Student: The target is a PrcB C-terminal domain-containing protein from Gammaproteobacteria.

Target sequence: MKRTLVRSFITSAAMLLLAACSATGGPGEGEGVMVRQITQSAYCGLTGPGVAFVRSEADREALLDVSGQNMATDVVRKVDLSREALVMVTLGQKPTAGYSVGLQSALAQGESLVLDMRVNEPAPDMMVAQVITSPCAVLAVEPRGWQQIRVQGLAEQPLVRTFEN

Starting minibinder: GEESFSEREQRRFLERMFRYYLLYSPKGDEEAFERFVRLVRIFFGDNEEARRLIREFRRRRRRR

Here is the predicted structure of the unmutated complex.
């Protein structure tokens, strides 16, 4: 009984210290944010890297009407835009099959949404189809008044989209 | 800063999409141009830079 109480007290104190450290963490520390990947495709029809932020049905339909895209449009249309927003992350054209992009993690950093994306590439010596592709991922995100979306993992430098306020 | 490289890639994307519009849209097709403008706003926002680029593309469209 004494040892159990001492362990509980020590655990509680350690938990408080970790919470305090988290609250006083350095720059770049952010808050958890609800972001989920809805779909991805190797053929999104978009010719360069980009970040789209979509909050209206008209903008959603414009993205889904891009020629040559084959994403799961029904899944994207089911998103309730009164409760969530869409983010599309595109890689642009790639020279072969074997490229893809997907969400790895996300956080809110002040008024910035930070998305860590993973790009999968074919191995240097792997045989892949020699066909031009245009990979993207579509995410559902909290519809906050973001001032910025910052996408990391596509290149050495982040891809940044800034909004007017 | 960190935004300069991403701005170049975003501008290249926008230029490629404009070239696609010019190649495949009939001269004077306002609806096709407005669809292009909507994609610009979706990917680049509705800010001073985007508005400046759209004005430039409208000028270039008229010269074709």
């Amino acid at each position: 009984m004494k040892r159990t109480l001492v362990r509980s007290f020590i655990t509680s104190a350690a938990m408080l210290l970790l919470a305090a450290c988290s609250a006083t963490g350095g720059p770049g520390e952010g808050e958890g944010v609800m972001v989920r990947q809805i779909t991805q495709s190797a053929y999104c029809g978009l010719t360069g890297p980009g970040v789209a932020f979509v909050r209206s049905e008209a903008d959603r339909e414009a993205l889904l009407d891009v020629s040559g895209q084959n994403m799961a449009t029904d899944v994207v249309r089911k998103v309730d835009l009164s409760r969530e927003a869409l983010v599309m992350v595109t890689l642009g054209q790639k020279p072969t099959a074997g490229y893809s992009v997907g969400l790895q993690s996300a956080l809110a950093q002040g008024e910035s949404l930070v998305l860590d994306m993973r790009v999968n590439e074919p191995a240097p010596d792997m045989m892949v189809a020699q066909v031009i592709t245009s990979p993207c991922a579509v995410l559902a995100v909290e519809p906050r008044g973001w001032q910025q979306i910052r996408v990391q993992g596509l290149a050495e430098q982040p891809l940044v989209r800034t909004f007017e306020n | 800063g960190e935004e300069s490289f991403s701005e170049r890639e975003q501008r290249r994307f926008l230029e490629r999409m404009f070239r696609y519009y010019l190649l495949y849209s009939p001269k004077g097709d306002e609806e096709a141009f407005e669809r292009f403008v909507r994609l610009v706003r979706i990917f680049f926002g509705d800010n001073e830079e985007a508005r400046r680029l759209i004005r430039e593309f409208r000028r270039r469209r008229r010269r074709r």

Tutor: All structures and binding effects here are computed predictions, not measurements.

Student: Does the F13L/I42R/R51K variant lose affinity for the target?

Tutor: Yes, predicted affinity falls sharply, and no reliable complex emerges. In the starting binder, F13 rests on target L46 and G48, I42 meets target A52 and D59, and R51 forms a salt bridge with target E164. A long, charged arginine may fit poorly beside A52, but the substitutions cannot be separated. The start remains the incumbent, our best design so far.

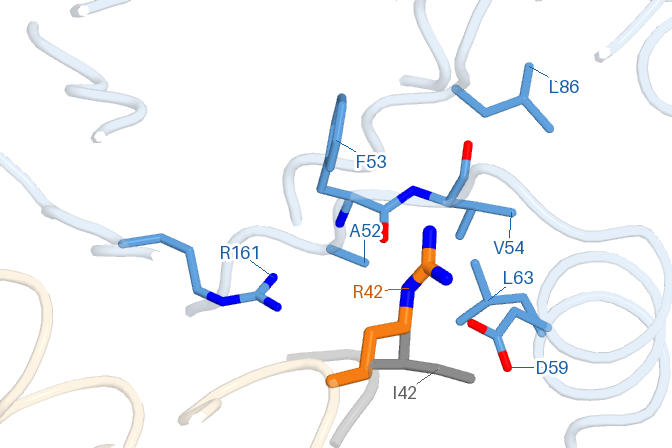
I42R on the earlier pose near target A52, D59 and L63, with the old side chain gray, the new one orange and target residues blue. Only one of the repeated predictions is pictured each time, with dashes for its possible hydrogen bonds; the description keeps to bonds found in a majority of the models.

Student: Is R16Q/F43H/N47D predicted to bind more strongly?

Tutor: No, it appears far weaker, with no dependable placement. Binder R16 normally hydrogen-bonds to the backbone of target T47, and N47 touches target E164. F43 sits against a largely nonpolar target patch of L46, G50, A52, L63, M88 and T90. Polar histidine probably suits that patch badly, and aspartate could repel E164.

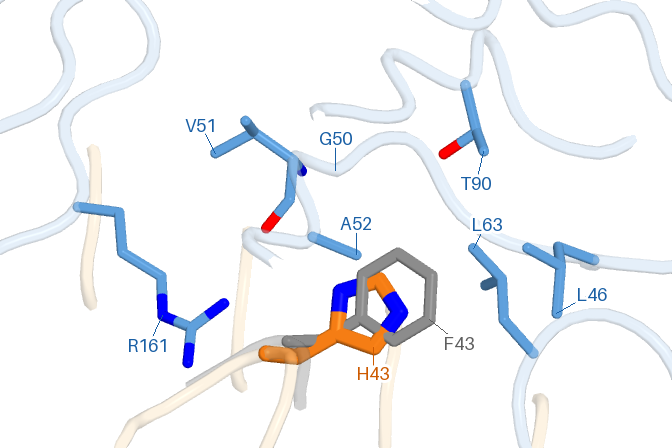
F43H among target L46, A52, L63 and T90.

Student: Could Y20K give the binder a tighter hold?

Tutor: Yes, a much tighter predicted hold. Y20, in the binder's first helix, only grazes target S67. Lysine lies against S67 and hydrogen-bonds to the target backbone at G45 and S67, while binder M17 gains contact with target L46 and T47. A flexible chain ending in an amine seems well suited to reaching backbone carbonyls. This becomes the incumbent.

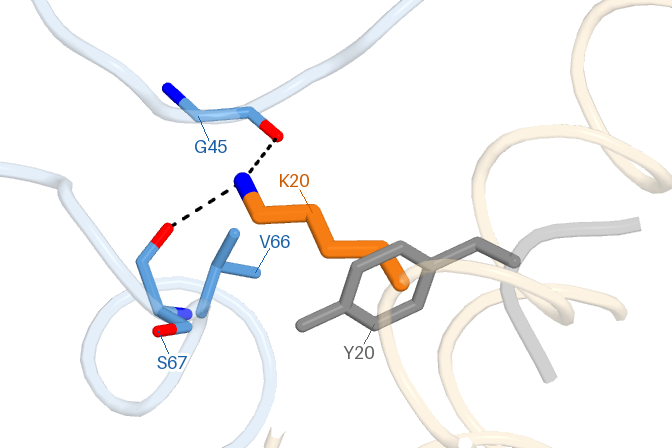
Y20K beside target G45, V66 and S67.

Student: Is E2D/R35E/F43I a favourable change for binding?

Tutor: No, it is predicted to be very unfavourable, leaving no credible complex. In the incumbent, E2 pairs with target R150 and R35 with target D65. Glutamate at 35 would put like charges together, and isoleucine may not cover the nonpolar patch as F43's ring does.

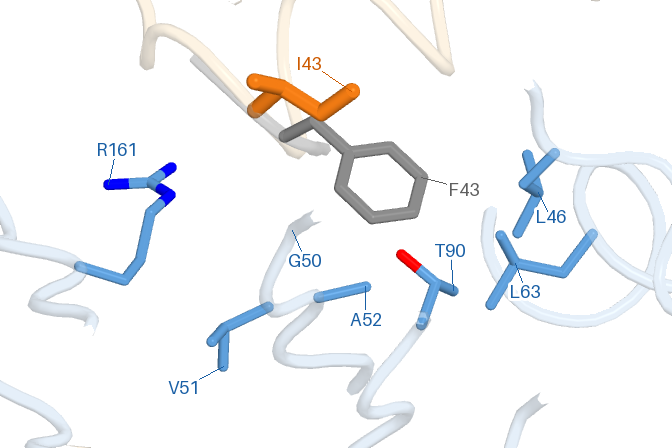
F43I on the earlier pose, near target L46, A52 and L63.

Student: So if I introduce E2M/F5L/Y21Q, does binding go down?

Tutor: No, predicted binding goes up, and this is the new incumbent. Binder position 2 trades its salt bridge with target R150 for methionine contacts with target G50, V51, L159 and R161. L5 keeps F5's contact with target L159 but not P49, and position 21 makes no lasting contact either way. Binder G1 and E3 now form backbone hydrogen bonds with target T162 and V160, though N47 leaves target E164. The gain plausibly comes from the N-terminus settling along that target strand.

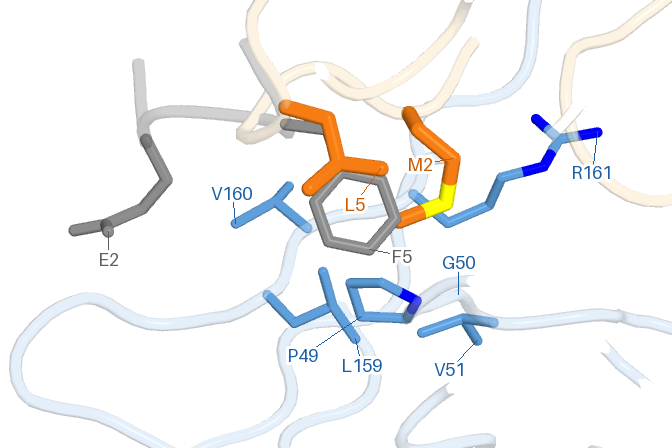
E2M/F5L near target V51, L159 and R161, with the old binder laid onto the new pose.

Student: Can the L23G variant out-bind the incumbent?

Tutor: No, it falls far short in the prediction, with no trustworthy docking. Binder L23 is a loop residue with no persistent target contact, so contacts don't explain this. Glycine may loosen the binder's own fold.

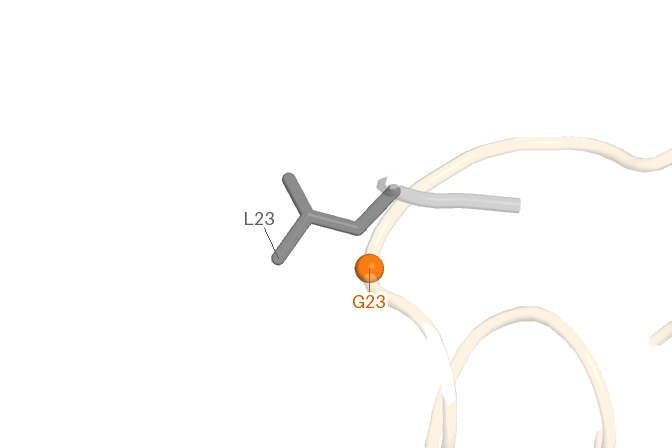
L23G, with no target residue close enough to draw.

Student: Does R35K/L39M/I42V lose affinity?

Tutor: Yes, a great deal of predicted affinity is lost. Locally, the binder's second helix looks fine: K35 forms a salt bridge with target D65, which R35 only brushed, and M39 keeps leucine's contacts with target A62, L63 and V66. V42 gives up target L63 but adds V54 and a backbone hydrogen bond with F53. However, binder M2 loses target G50, V51 and L159, which may outweigh those gains.

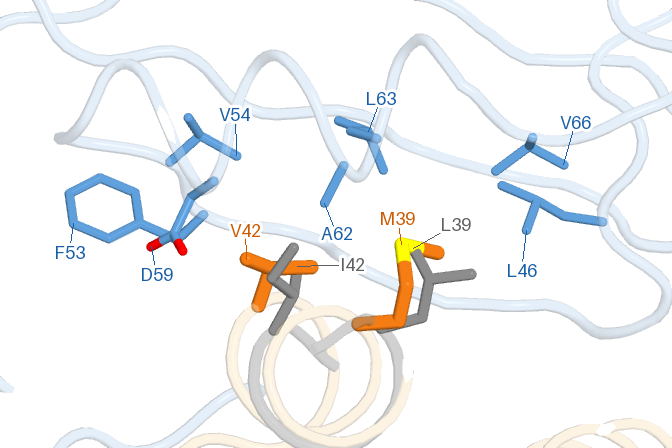
I42V/L39M near target F53, V54, L63 and V66.

Student: Is G1N predicted to bind more strongly?

Tutor: No, it appears comparable, so the incumbent stays. Either residue hydrogen-bonds to target T162 backbone to backbone, which needs no particular side chain.

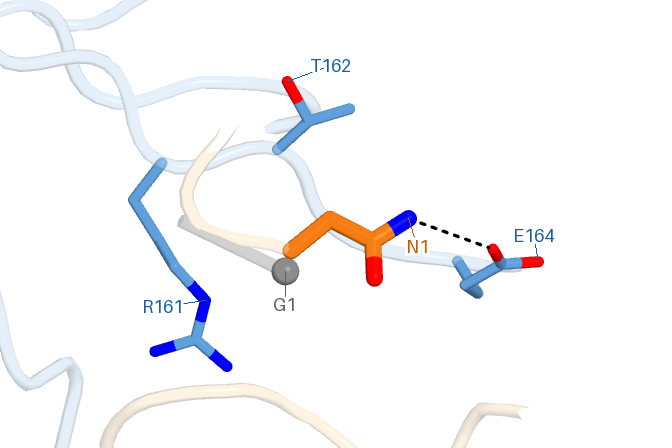
G1N beside target R161, T162 and E164.

Student: Could G1S/R35E/I42V give a tighter hold?

Tutor: No, the predicted hold is far looser, and the binding position is unresolved. Since binder position 1 tolerates asparagine, serine seems the least likely cause. R35E again puts an acid near target D65, and I42V trims a side chain touching target A52, D59 and L63. Both appear in earlier weakened designs, but never alone.

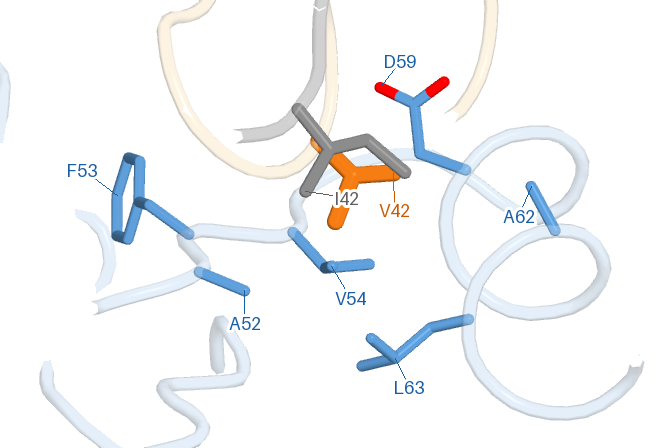
I42V near target A52, D59 and L63.

Student: Is F13M/R38K/I42L favourable for binding?

Tutor: No, it is computed to be strongly unfavourable. Binder M13 keeps target G48 and P49 but loses the phenylalanine's contacts with L46 and T47. K38 preserves the salt bridge to target D59 but drops A58, and L42 loses target A52 and L63. Binder G1 and M2 also lose contacts. Even conservative substitutions seem able to erode the fit together.

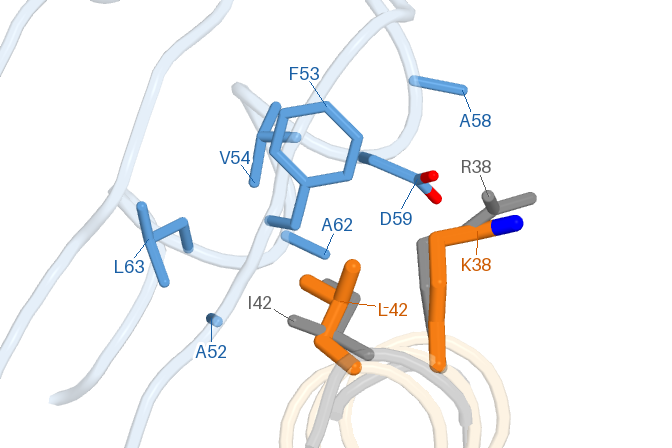
I42L/R38K near target A52, A58, D59 and L63.

Student: If I introduce E3Q/K20L/R35E, does binding go down?

Tutor: Yes, predicted binding drops steeply, with no convincing complex. Leucine cannot make binder K20's side-chain hydrogen bonds to target G45 and S67, and R35E may again repel target D65. E3Q also alters a residue that hydrogen-bonds to target T162 and V160. Their individual shares are unknown.

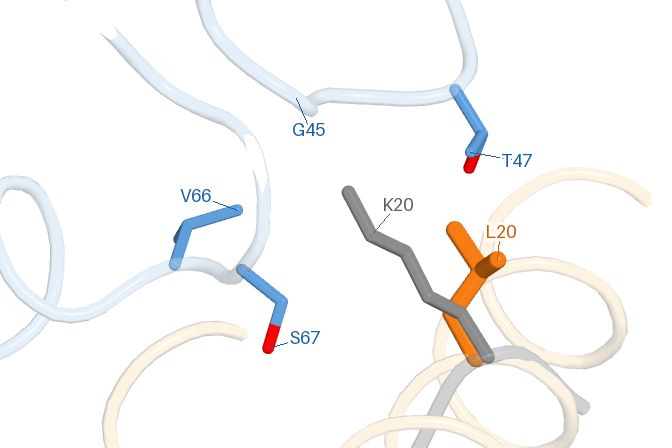
K20L on the earlier pose, near target G45 and S67.

Student: Can S4G/I42A/R59E out-bind the incumbent?

Tutor: Yes, it is predicted to, and it takes over. Binder A42 sheds isoleucine's contacts with target A52, D59 and L63, keeps its backbone hydrogen bond to R161 and adds one with F53. G4 loses serine's hydrogen bond to target V160, and binder position 59 stays off the interface. Binder M17 and Q21 now reach target V66, and Q21 hydrogen-bonds to S67, while Y24 and L39 lose contacts and M17 loses a hydrogen bond. Alanine may let the helix seat differently, but V42 also made the F53 bond in a weaker design, so that bond alone is no explanation.

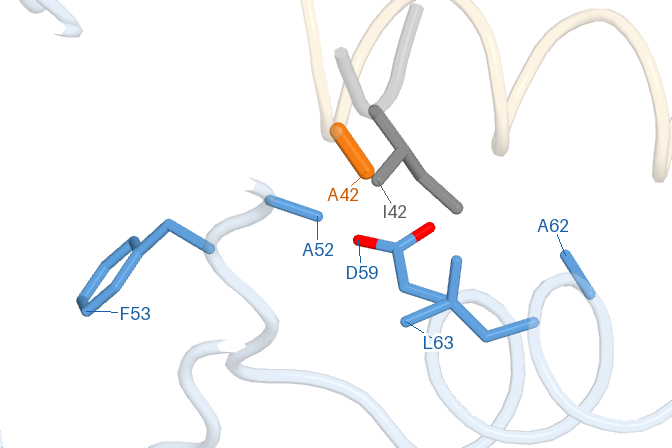
I42A near target A52, F53 and D59.

Student: Does A42V/F43H/D46N lose affinity?

Tutor: Yes, the modelled loss is large, and the binder sits differently. None of the substituted residues stays in contact. Gone are binder A42's backbone bonds, F43's fit against the nonpolar patch and D46's light touch on target E164. Histidine is again a suspect, though so is valine.

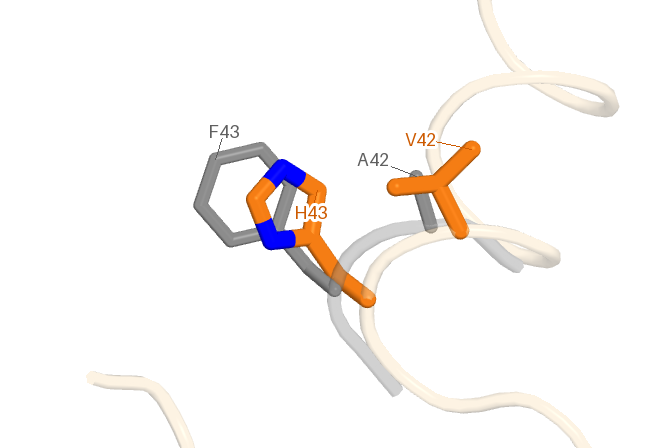
F43H/A42V, with the old binder laid onto the new pose and no target residue close enough to draw.

Student: Is E3D/L5M/F43R predicted to bind more strongly?

Tutor: No, it appears far weaker, in another altered arrangement. Binder position 3 loses its backbone bond with target V160, position 5 leaves target P49 and L159, and position 43 leaves its patch. Burying arginine's charge there would probably be costly.

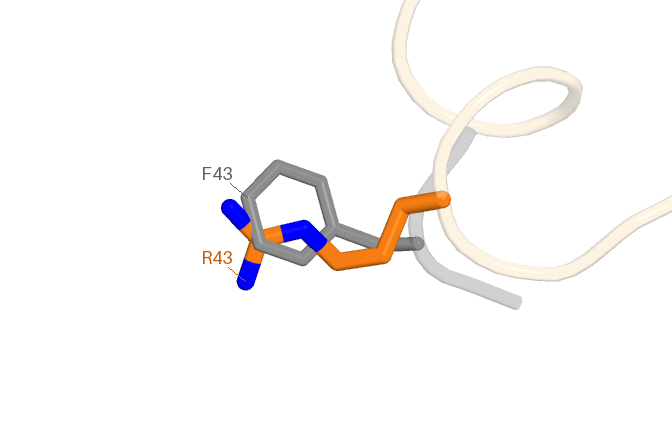
F43R, with the old binder laid onto the new pose and no target residue close enough to draw.

Student: Could L5R/R16K/M17F give a tighter hold?

Tutor: No, a much looser predicted hold. Binder F17 spreads over target L46, G48, P49 and G50, giving up methionine's contact with V66. K16 bonds to target T47 through the backbone but loses arginine's hydrogen bond to Q93. R5 leaves target P49 and L159, and binder G1 and E3 lose their backbone bonds. The ring's new contacts apparently cannot make up for a loosened N-terminus.

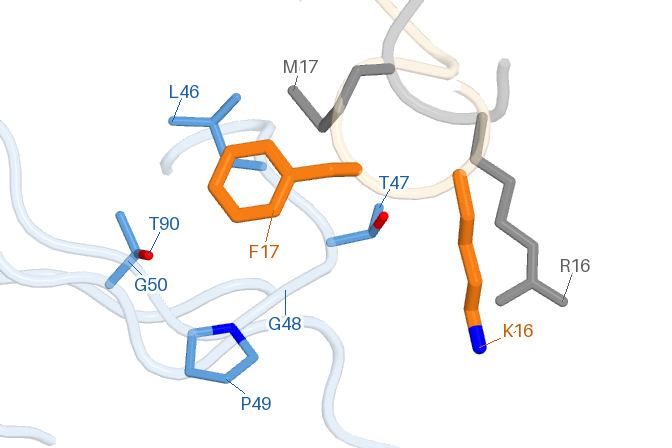
M17F/R16K near target L46, T47 and P49, with the old binder laid onto the new pose.

Student: Is Q21L/F43Q/G45Q favourable for binding?

Tutor: No, it is predicted to be highly unfavourable, with no well-defined complex. Leucine cannot reproduce binder Q21's hydrogen bonds to target S67, and Q43 brings a polar amide to the nonpolar patch. G45Q adds bulk to a binder loop skimming target R161. Any of these could contribute.

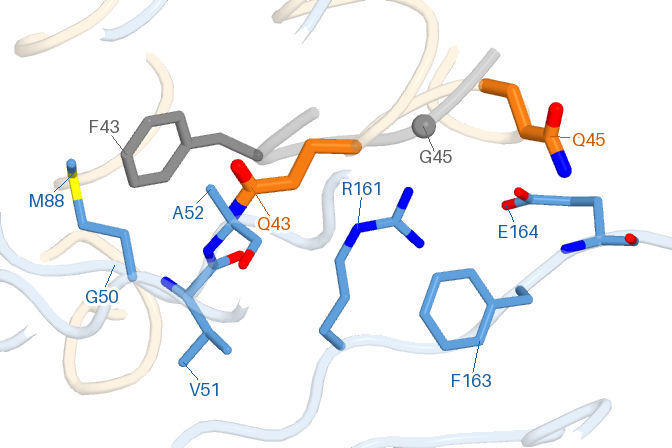
F43Q/G45Q on the earlier pose, near target A52, M88 and R161.

Student: So if I introduce R41H, does binding go down?

Tutor: No, predicted binding holds steady, and the incumbent stays. Binder position 41 bonds to target R161 through its backbone, which histidine does equally. Binder G1 loses its bond with target T162 at no evident cost.

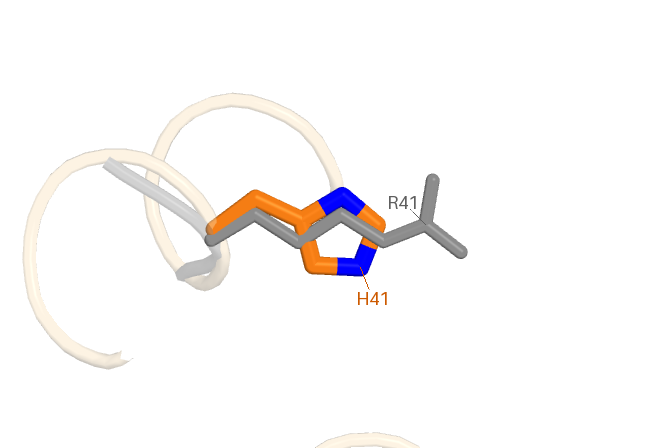
R41H, with no target residue close enough to draw.

Student: Can E49L out-bind the incumbent?

Tutor: No, the prediction is a tie, so it is not kept. Neither residue at this position in the binder's third helix engages the target, and binder L39's added contact with target L63 brings no clear benefit.

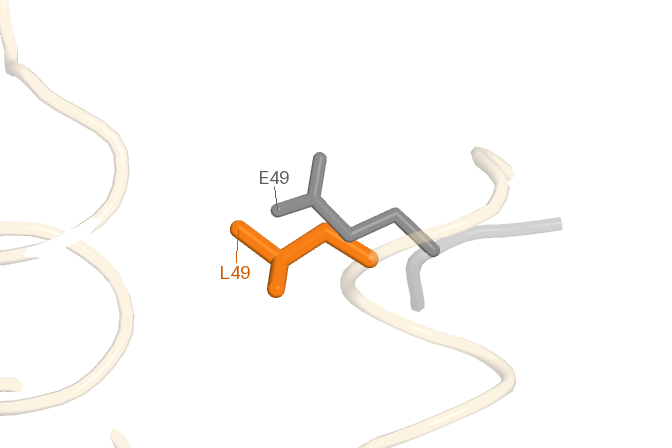
E49L, with no target residue close enough to draw.

Student: Which design is best overall?

Tutor: The one carrying Y20K, E2M/F5L/Y21Q and S4G/I42A/R59E. It is predicted to bind far better than the start, with a confidently modelled interface.

Its sequence is: GMEGLSEREQRRFLERMFRKQLLYSPKGDEEAFERFVRLVRAFFGDNEEARRLIREFRERRRRR

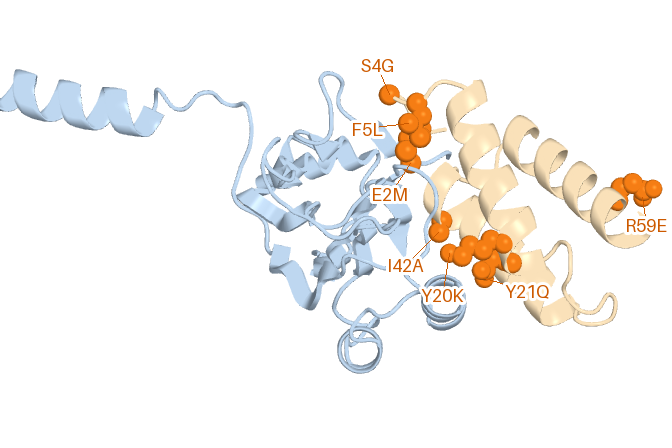
The final complex, with the target pale blue, the binder pale orange and side chains that differ from the start as orange spheres.

Student: What does this target want from a binder?

Tutor: The predictions favor a hydrophobic core with polar contacts around it. Binder F43 covers target L46, G50, V51, A52 and T90, while F13 and M17 lie on the target loop around L46 and T47. Every design replacing F43 fares far worse, though always alongside other substitutions.

The best-isolated gain is lysine at binder position 20, reaching the backbone of target G45 and S67, with Q21 also bonding to S67. Basic side chains at 35 and 38 complement target D65 and D59. Nonpolar M2 and L5 appear to help hold the N-terminus against the target's V160 to T162 strand. Alanine serves at 42, where the backbone does the bonding, and positions 1, 41 and 49 each tolerate the alternative tried.

The predictions argue against polar or charged residues at 43, an acid at 35, glycine at 23, and new local contacts that come at the expense of the N-terminal grip.